# Mutating a nanobody against a Flavobacteriales HPt domain

The target was an HPt domain-containing protein from Flavobacteriales, and the sequence here may be just one domain of it.

Target sequence: MEKLYTRKNLEVIANGDDSFVKLMLETFYSSCRKAMEEVKEALVSEDFETIGKIAHKIKPSVDTVAPALSESVRKVEAIPDNNDVELVQLFVESLSATLDQLQTDLG

The site lay mostly on helices, where the target's Leu43, Val44, Val85, Leu90 and Val92 mingled with polar residues such as Lys40, Gln89 and Glu93. The target's Glu46 sat in an adjoining loop. The binder was a nanobody, numbered sequentially rather than by an antibody scheme.

Starting nanobody: QVQLQESGGGLVQPGGSLRLSCAASGFISSITRFRWYRQAPGEEREFVAFIDSFLSITNYADSVKGRFTISRDNGKNTLYLQMNSLKPEDTAVYFCVAKDSKSRASWGQGTQVTVSS

The predicted pose of the binder on its target:
């Protein structure tokens, strides 16, 4: 199974401290799970402004841990300009898959 | 274009059950988000239930949580609302709504549900 996230950028930030990398991955996991729940609630209410703000907030951590999603998170950040909900649906599906894999790896 | 037709409404006693159907013409595969709304006489239209069949999520108004279930039949163009433990407060016209990827809504004409002794 292809890895959907990377430790490489965190290893540089942590200067080789593996326990700090793990802490940062756990933080990424919990904040992105919370963000996904908020996005799902905003999809129900069609609050595209909030969806864009959530994407903006998590964008740096997505760039760092799951760079394959860097383009997708930017499309979602721009969602108030076009209301293309399919972009949000695809991002949530992809980030969920990433978080599922990370959860399995973290134990 | 999606056309929606509700059915399954009627008169039922408190504590009873009804299953509403919403038949979609044309495109079940291009439409992933559906809602049920209801409107009681003299009241504003209120949200009842939501399904996103792509993300496999559902959401309910607090007033119906645990009693109502929204679902979509696999491979069919039909949305359902199973309504259990019905109360007089559930009396309303129920509408199904489909949203396309650009959030453009298609509404059904509504089906009456009356919960009375």
């Amino acid at each position: 199974m292809e890895k959907l996230y990377t430790r490489k950028n965190l290893e540089v930030i942590a200067n080789g401290d593996d326990s700090f990398v793990k802490l940062m991955l756990e933080t990424f996991y919990s904040s992105c799970r919370k963000a996904m729940e908020e996005v799902k609630e905003a999809l129900v209410s069609e609050d595209f402004e909030t969806i864009g703000k959530i994407a903006h907030k998590i964008k740096p951590s997505v760039d760092t841990v799951a760079p394959a999603l860097s383009e997708s998170v930017r499309k979602v950040e721009a969602i108030p300009d076009n209301n293309d909900v399919e972009l949000v649906q695809l991002f949530v599906e992809s980030l969920s898959a990433t978080l599922d894999q990370l959860q399995t790896d973290l134990g | 274009q999606v056309q929606l037709q509700e059915s399954g409404g009627g008169l039922v006693q408190p504590g009873g059950s009804l299953r509403l159907s919403c038949a979609a013409s044309g495109f079940i595969s291009s439409i992933t988000r559906f809602r049920w709304y209801r409107q009681a006489p003299g009241e504003e239209r209120e949200f009842v239930a939501f399904i996103d069949s792509f993300l496999s999520i559902t959401n309910y108004a607090d007033s119906v949580k645990g009693r109502f279930t929204i679902s979509r039949d696999n491979g069919k163009n039909t949305l359902y609302l199973q309504m259990n433990s019905l109360k007089p407060e559930d009396t309303a016209v129920y509408f199904c709504v489909a949203k396309d990827s650009k959030s453009r809504a298609s509404w059904g004409q509504g089906t009456q549900v009356t919960v009375s002794s």

Every structure and every change in binding described here came from a computer prediction, not an experiment. Each trial mutated the nanobody and was compared with the baseline, the best design up to then.

## Trial 1: Leu55→Phe + Lys99→Arg

We began with Leu55 in CDR2, which lay against the target's Gln89 and Val92, and Lys99 in CDR3, which formed a salt bridge with its Glu46. The calculation disfavored the pair and gave no reliable pose. Arginine keeps the positive charge, so the bulkier phenylalanine seemed the likelier problem, though it was not tested alone.

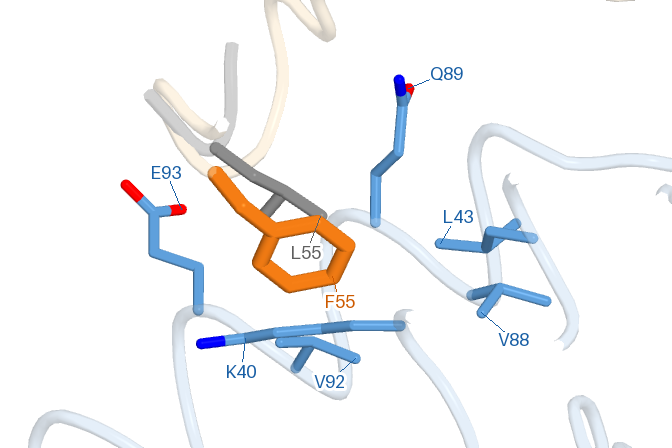
Leu55→Phe near the target's Gln89 and Val92, with the old side chain gray, the new one orange and target residues blue. Throughout, dashed lines are the polar contacts of just the one model drawn; the text counts only contacts that most of the models share.

## Trial 2: Phe50→Ile + Asn59→Asp

Both of these CDR2 residues rested on the target's Val44. Replacing them was disfavored, and the placement became uncertain. Losing the broad ring, or setting a charge beside a nonpolar valine, could have spoiled that patch.

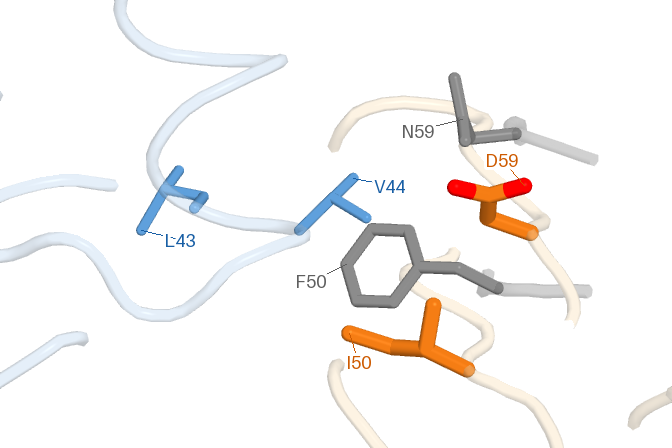
Phe50→Ile + Asn59→Asp beside the target's Leu43 and Val44.

## Trial 3: Arg33→Lys + Ile57→Asp

Arg33 in CDR1 paired with the target's Glu46 and touched Val85, while Ile57 in CDR2 leaned on its Lys40. This variant was also disfavored, with no dependable pose. Aspartate might seem a natural partner for lysine, but the isoleucine may have been valuable for covering the lysine's hydrocarbon stem.

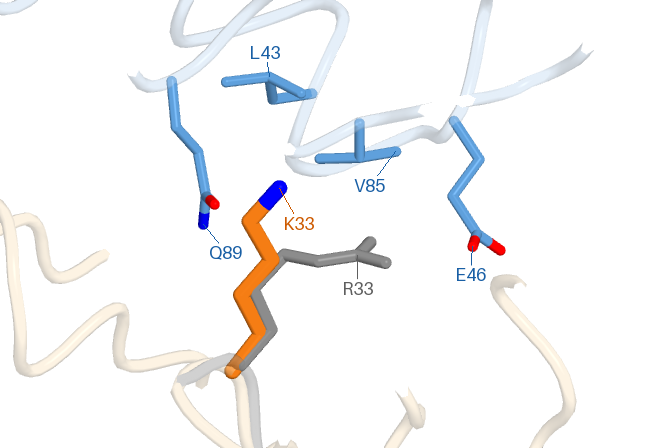
Arg33→Lys near the target's Glu46, Val85 and Gln89.

## Trial 4: Ile31→Thr + Asp52→Glu

Ile31 in CDR1 had no steady contact, and Asp52 in CDR2 hydrogen-bonded to the target's Gln89. The calculation strongly favored this pair, which became the baseline.

Thr31 now sat against the target's Glu86 and Gln89, with a backbone hydrogen bond to the latter, and Glu52 kept its position's bond to Gln89. Meanwhile, the nanobody's Thr32 lost its bond to Gln89, and Arg33 lost its salt bridge to Glu46. A small polar residue and a longer acid may together have seated the loops better around Gln89.

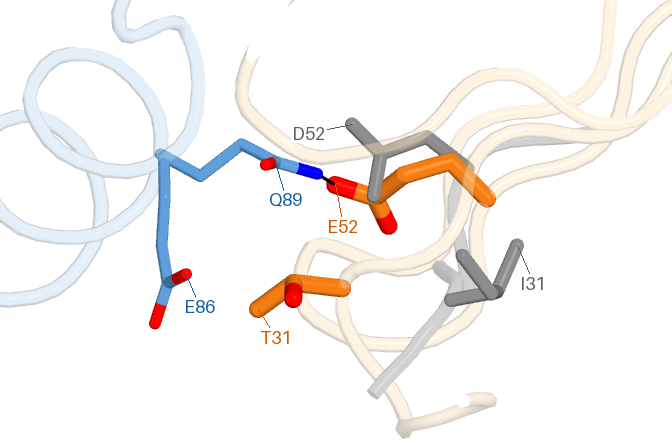
Ile31→Thr + Asp52→Glu with the target's Glu86 and Gln89.

## Trial 5: Leu55→Asn + Lys99→Asn

Leu55 by now touched the target's Gln89, Val92 and Glu93, and Lys99 still paired with Glu46. Two asparagines were heavily disfavored, leaving no trustworthy pose. Giving up a hydrophobic contact and a charge pair at once was the probable cost.

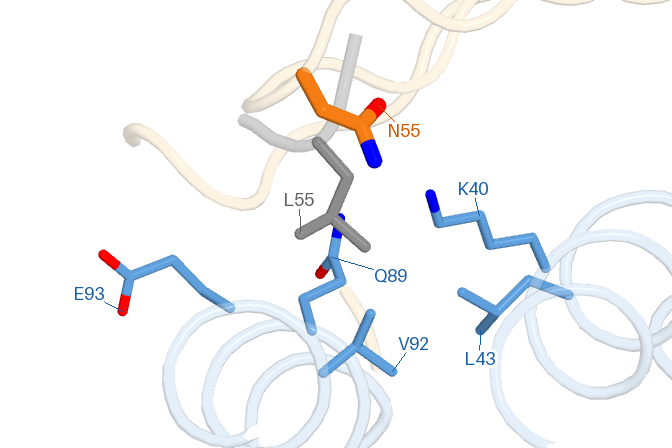
Leu55→Asn near the target's Gln89, Val92 and Glu93.

## Trial 6: Thr31→Ile + Ile57→Val

This trial reverted Thr31, which contacted the target's Glu86 and Gln89, and shortened Ile57, which lay on its Lys40. The calculation came out strongly against it and could not place the nanobody reliably. Glu52 was still present, so it was not sufficient here, but the loss could have come from either mutation.

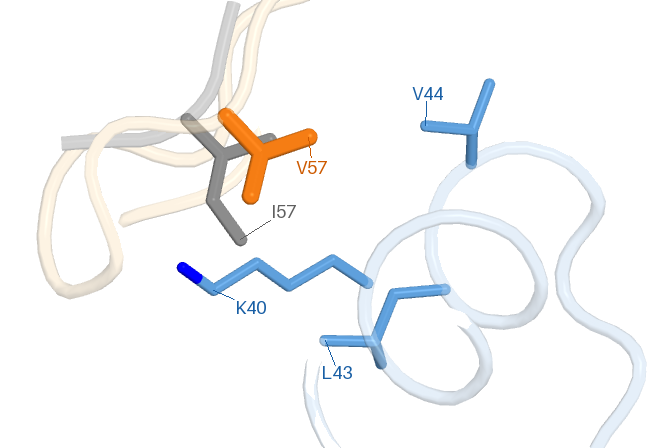
Ile57→Val beside the target's Lys40, Leu43 and Val44.

## Trial 7: Thr31→Tyr + Ser103→Phe

Aromatic rings replaced Thr31, beside the target's Glu86 and Gln89, and Ser103 in CDR3, which only grazed its Glu46, Phe48, Asn83 and Val85. The result was sharply disfavored, and no clear pose emerged. One or both positions may have lacked room for a ring.

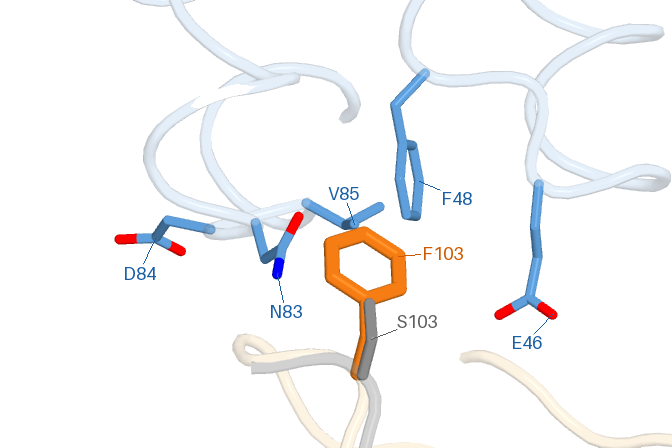
Ser103→Phe among the target's Glu46, Phe48, Asn83 and Val85.

## Trial 8: Phe54→Leu + Lys99→Arg

Phe54 in CDR2 lay across the target's Gln89, Leu90 and Glu93, while Lys99 both touched Glu46 and paired with its charge. These mutations were favored by the calculation and joined Thr31 and Glu52 in the baseline.

Leu54 covered the same target residues, and Arg99 kept the salt bridge. Elsewhere, Thr31 gained a hydrogen bond to Glu86, and Arg33 settled against Gln89. Leucine may have fitted the helix more snugly, or arginine may have met the acid at a better angle. Arg99 was at least tolerated, which pointed back to Phe55 as the suspect in the first trial.

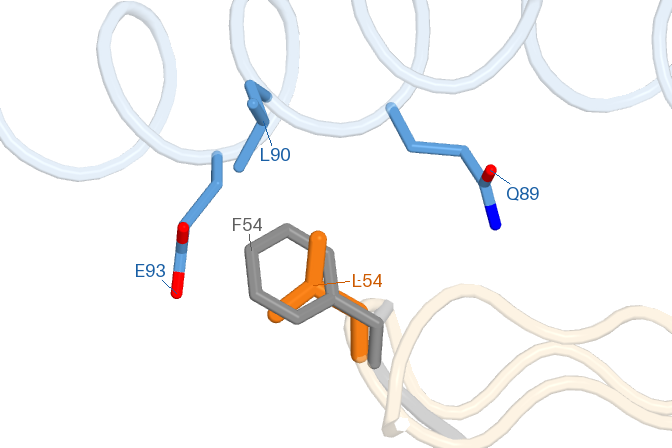
Phe54→Leu against the target's Gln89, Leu90 and Glu93.

## Trial 9: Arg35→Tyr + Phe50→Tyr

Arg35 in CDR1 hydrogen-bonded to the backbone of the target's Leu43 and Val44 and formed a salt bridge with Glu46. Phe50 covered Val44. The two tyrosines were strongly disfavored, with the binding mode unresolved. Tyrosine has neither arginine's charge nor its several hydrogen-bond donors, which probably mattered at position 35.

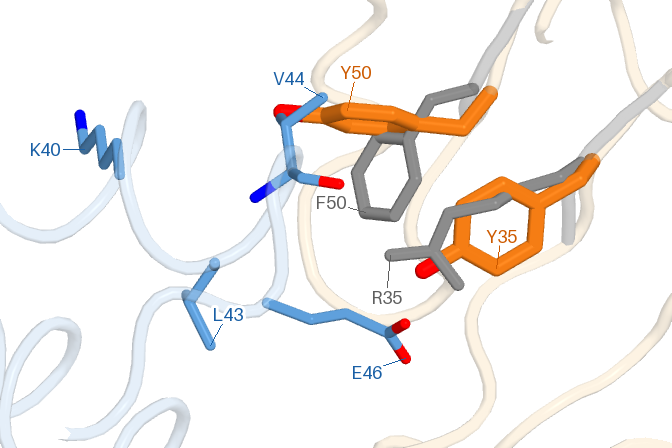
Arg35→Tyr + Phe50→Tyr near the target's Leu43, Val44 and Glu46.

## Trial 10: Arg33→Tyr + Glu52→Ser

Both original residues hydrogen-bonded to the target's Gln89, and Arg33 also touched Val85. The calculation disfavored their replacement by a wide margin and offered no firm pose. Tyrosine and serine can make hydrogen bonds too, but perhaps not with the reach and direction needed.

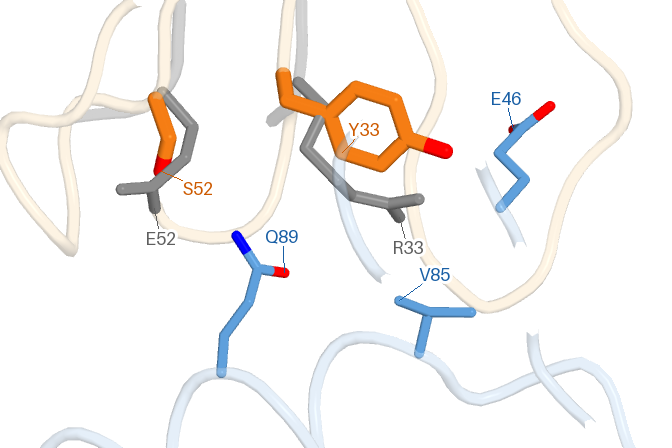
Arg33→Tyr + Glu52→Ser near the target's Val85 and Gln89.

## Trial 11: Glu52→Gln + Lys102→Gln

Glu52 bonded to the target's Gln89, whereas Lys102 in CDR3 merely brushed its Asn83. This pair was heavily disfavored, and the pose was uncertain. Because glutamine nearly matches glutamate in shape, the charge at 52 may have mattered, although Lys102 lost its charge as well.

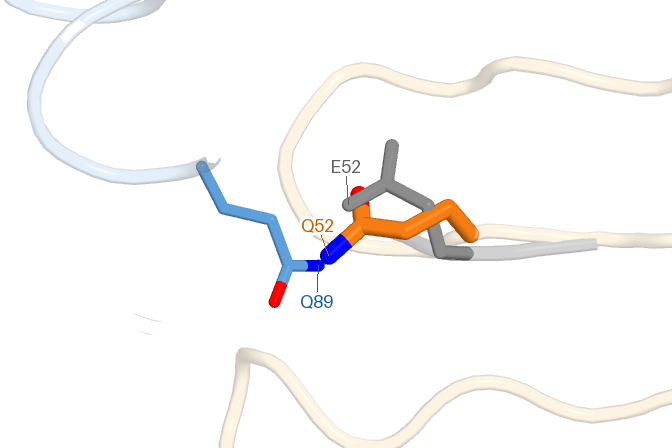
Glu52→Gln beside the target's Gln89.

## Trial 12: Leu54→Val + Ser103→Thr

Leu54 spanned the target's Gln89, Leu90 and Glu93, and Ser103 now hydrogen-bonded to the backbone of its Asn83. The calculation disfavored the variant.

Val54 still touched Gln89 and Glu93 but no longer reached Leu90, while Thr103 bonded to Asn83. CDR3 gained contacts with the target's Pro80, Phe48 and Asn83. However, Arg35 lost its bond to Leu43, Leu55 lost contact with Gln89, and Ser101 with Glu86. Those losses along the helices apparently outweighed the gains.

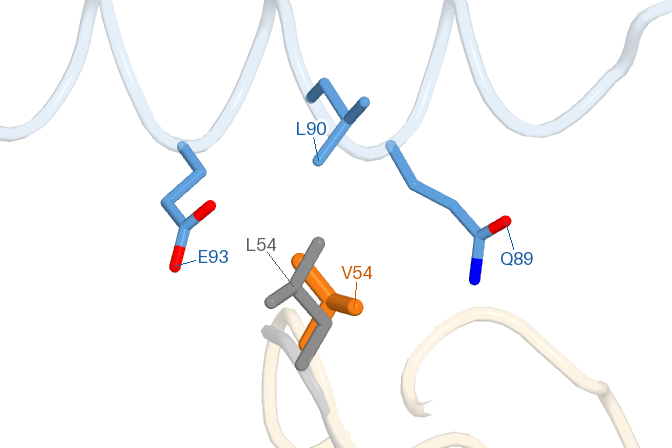
Leu54→Val with the target's Gln89, Leu90 and Glu93.

## Trial 13: Glu52→Phe + Arg99→Lys

Here Glu52, bonded to the target's Gln89, became aromatic, and Arg99, paired with its Glu46, returned to lysine. The outcome was strongly disfavored, without a credible pose. Lysine had made that salt bridge before, so suspicion fell mainly on phenylalanine, whose ring cannot replace the hydrogen bond.

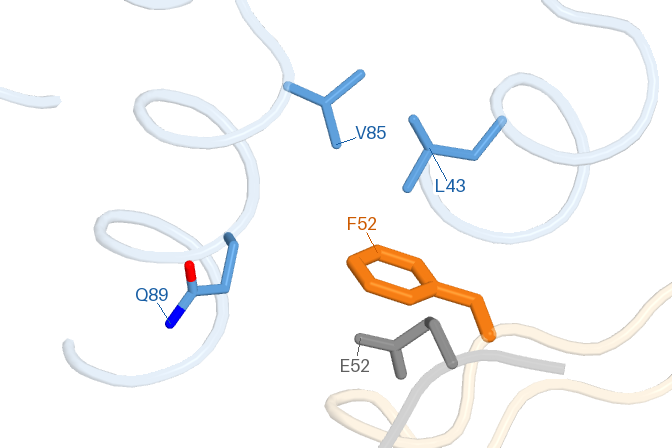
Glu52→Phe near the target's Leu43, Val85 and Gln89.

## Trial 14: Arg33→Leu + Arg35→Gln

Arg33 engaged the target's Val85 and Gln89, and Arg35 its Leu43, Val44 and Glu46. Removing both arginines was sharply disfavored and left the placement in doubt. Shorter, neutral side chains presumably could not maintain that polar network.

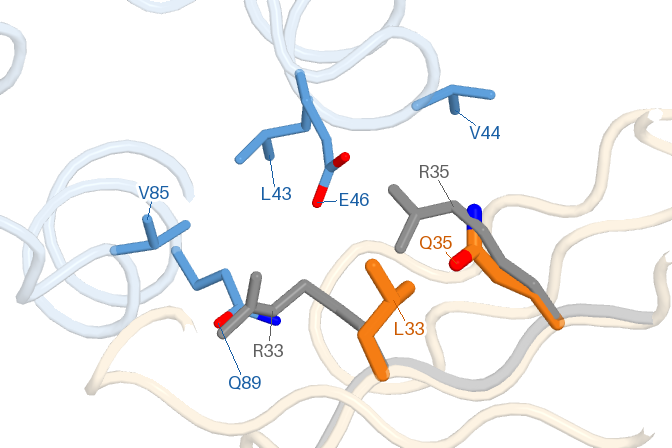
Arg33→Leu + Arg35→Gln near the target's Leu43, Val44, Glu46, Val85 and Gln89.

## Trial 15: Leu55→Lys + Ser103→Pro

Leu55 rested on the target's Gln89, Val92 and Glu93, and Ser103 bonded to its Asn83 backbone. The calculation heavily disfavored the pair and settled on no reliable pose. Lysine may have suited Val92 poorly despite the nearby acid, and proline cannot donate a hydrogen bond.

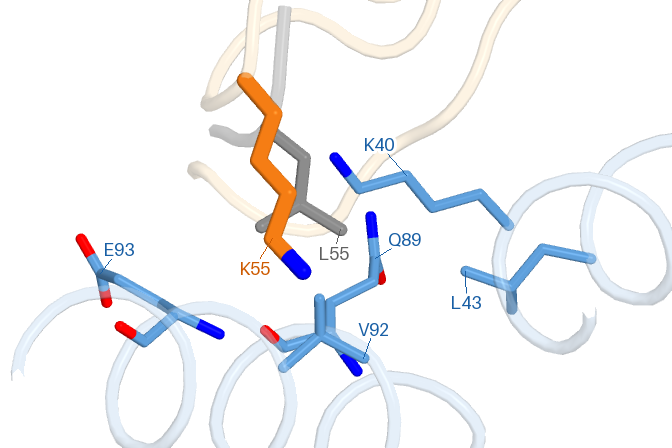
Leu55→Lys near the target's Gln89, Val92 and Glu93.

## Trial 16: Leu54→Gly + Leu55→Ile

These neighboring leucines together covered the target's Gln89, Leu90, Val92 and Glu93. Changing them was strongly disfavored, with no well-defined pose. Glycine removes the side chain and isoleucine moves its branch toward the backbone, so the fit to the helix probably suffered.

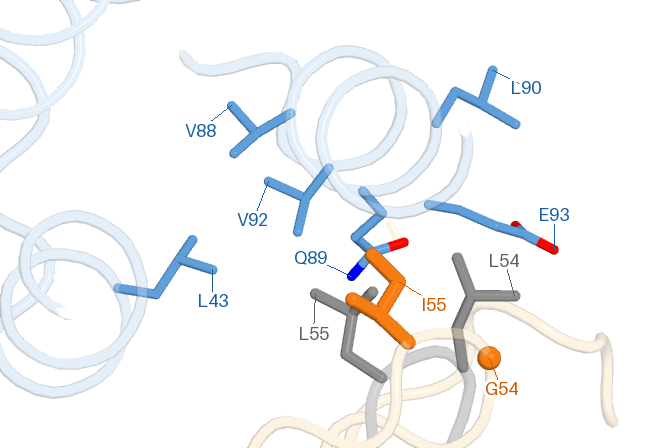
Leu54→Gly + Leu55→Ile beside the target's Gln89, Leu90, Val92 and Glu93.

## Trial 17: Leu54→Asn + Ser101→Ile

Leu54 touched the target's Gln89, Leu90 and Glu93, while Ser101 in CDR3 sat against its Glu86. This variant was disfavored by a large margin, and its pose was unreliable. It may have mismatched both spots, putting a polar amide by a leucine and a hydrophobic group by an acid.

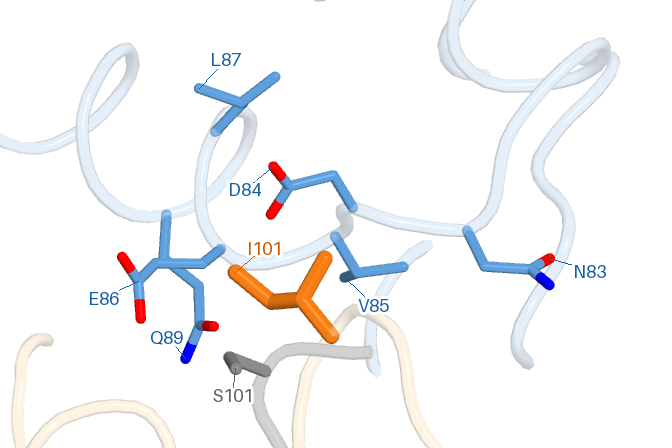
Ser101→Ile near the target's Asn83, Val85 and Glu86.

## What the predictions favored at this site

The best design came from trial 8 and carried Ile31→Thr + Asp52→Glu + Phe54→Leu + Lys99→Arg. The calculation strongly favored it over the start, and its predicted interface was confident.

Final nanobody: QVQLQESGGGLVQPGGSLRLSCAASGFISSTTRFRWYRQAPGEEREFVAFIESLLSITNYADSVKGRFTISRDNGKNTLYLQMNSLKPEDTAVYFCVARDSKSRASWGQGTQVTVSS

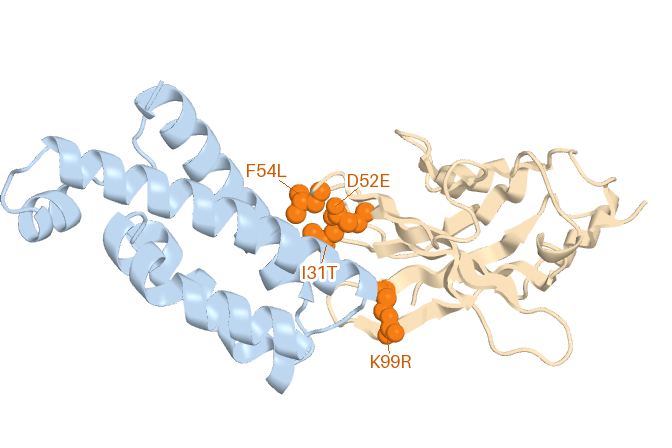
The final complex, with the target pale blue, the nanobody pale orange and the side chains that differ from the start as orange spheres.

Because mutations came in pairs, the preferences of individual positions remained inferences. The predictions favored surrounding the target's Gln89 with hydrogen-bond partners: a small Thr31, which also bonded to Glu86, a long Arg33 and an acidic Glu52. They favored positive charges at the target's Glu46, supplied by Arg99 and Arg35, with the latter also bonding to the backbone of Leu43 and Val44.

The favored nonpolar contacts were Leu54 and Leu55 over the target's Leu90 and Val92, Phe50 beside Asn59 on its Val44, and Ile57 on its Lys40. Small serines at 101 and 103 suited the edge by the target's Glu86 and Asn83.

The changes to avoid, by these predictions, were replacing the CDR1 arginines, neutralizing Glu52, shrinking the CDR2 leucines or making them polar, and putting bulky side chains where threonine and serine fitted.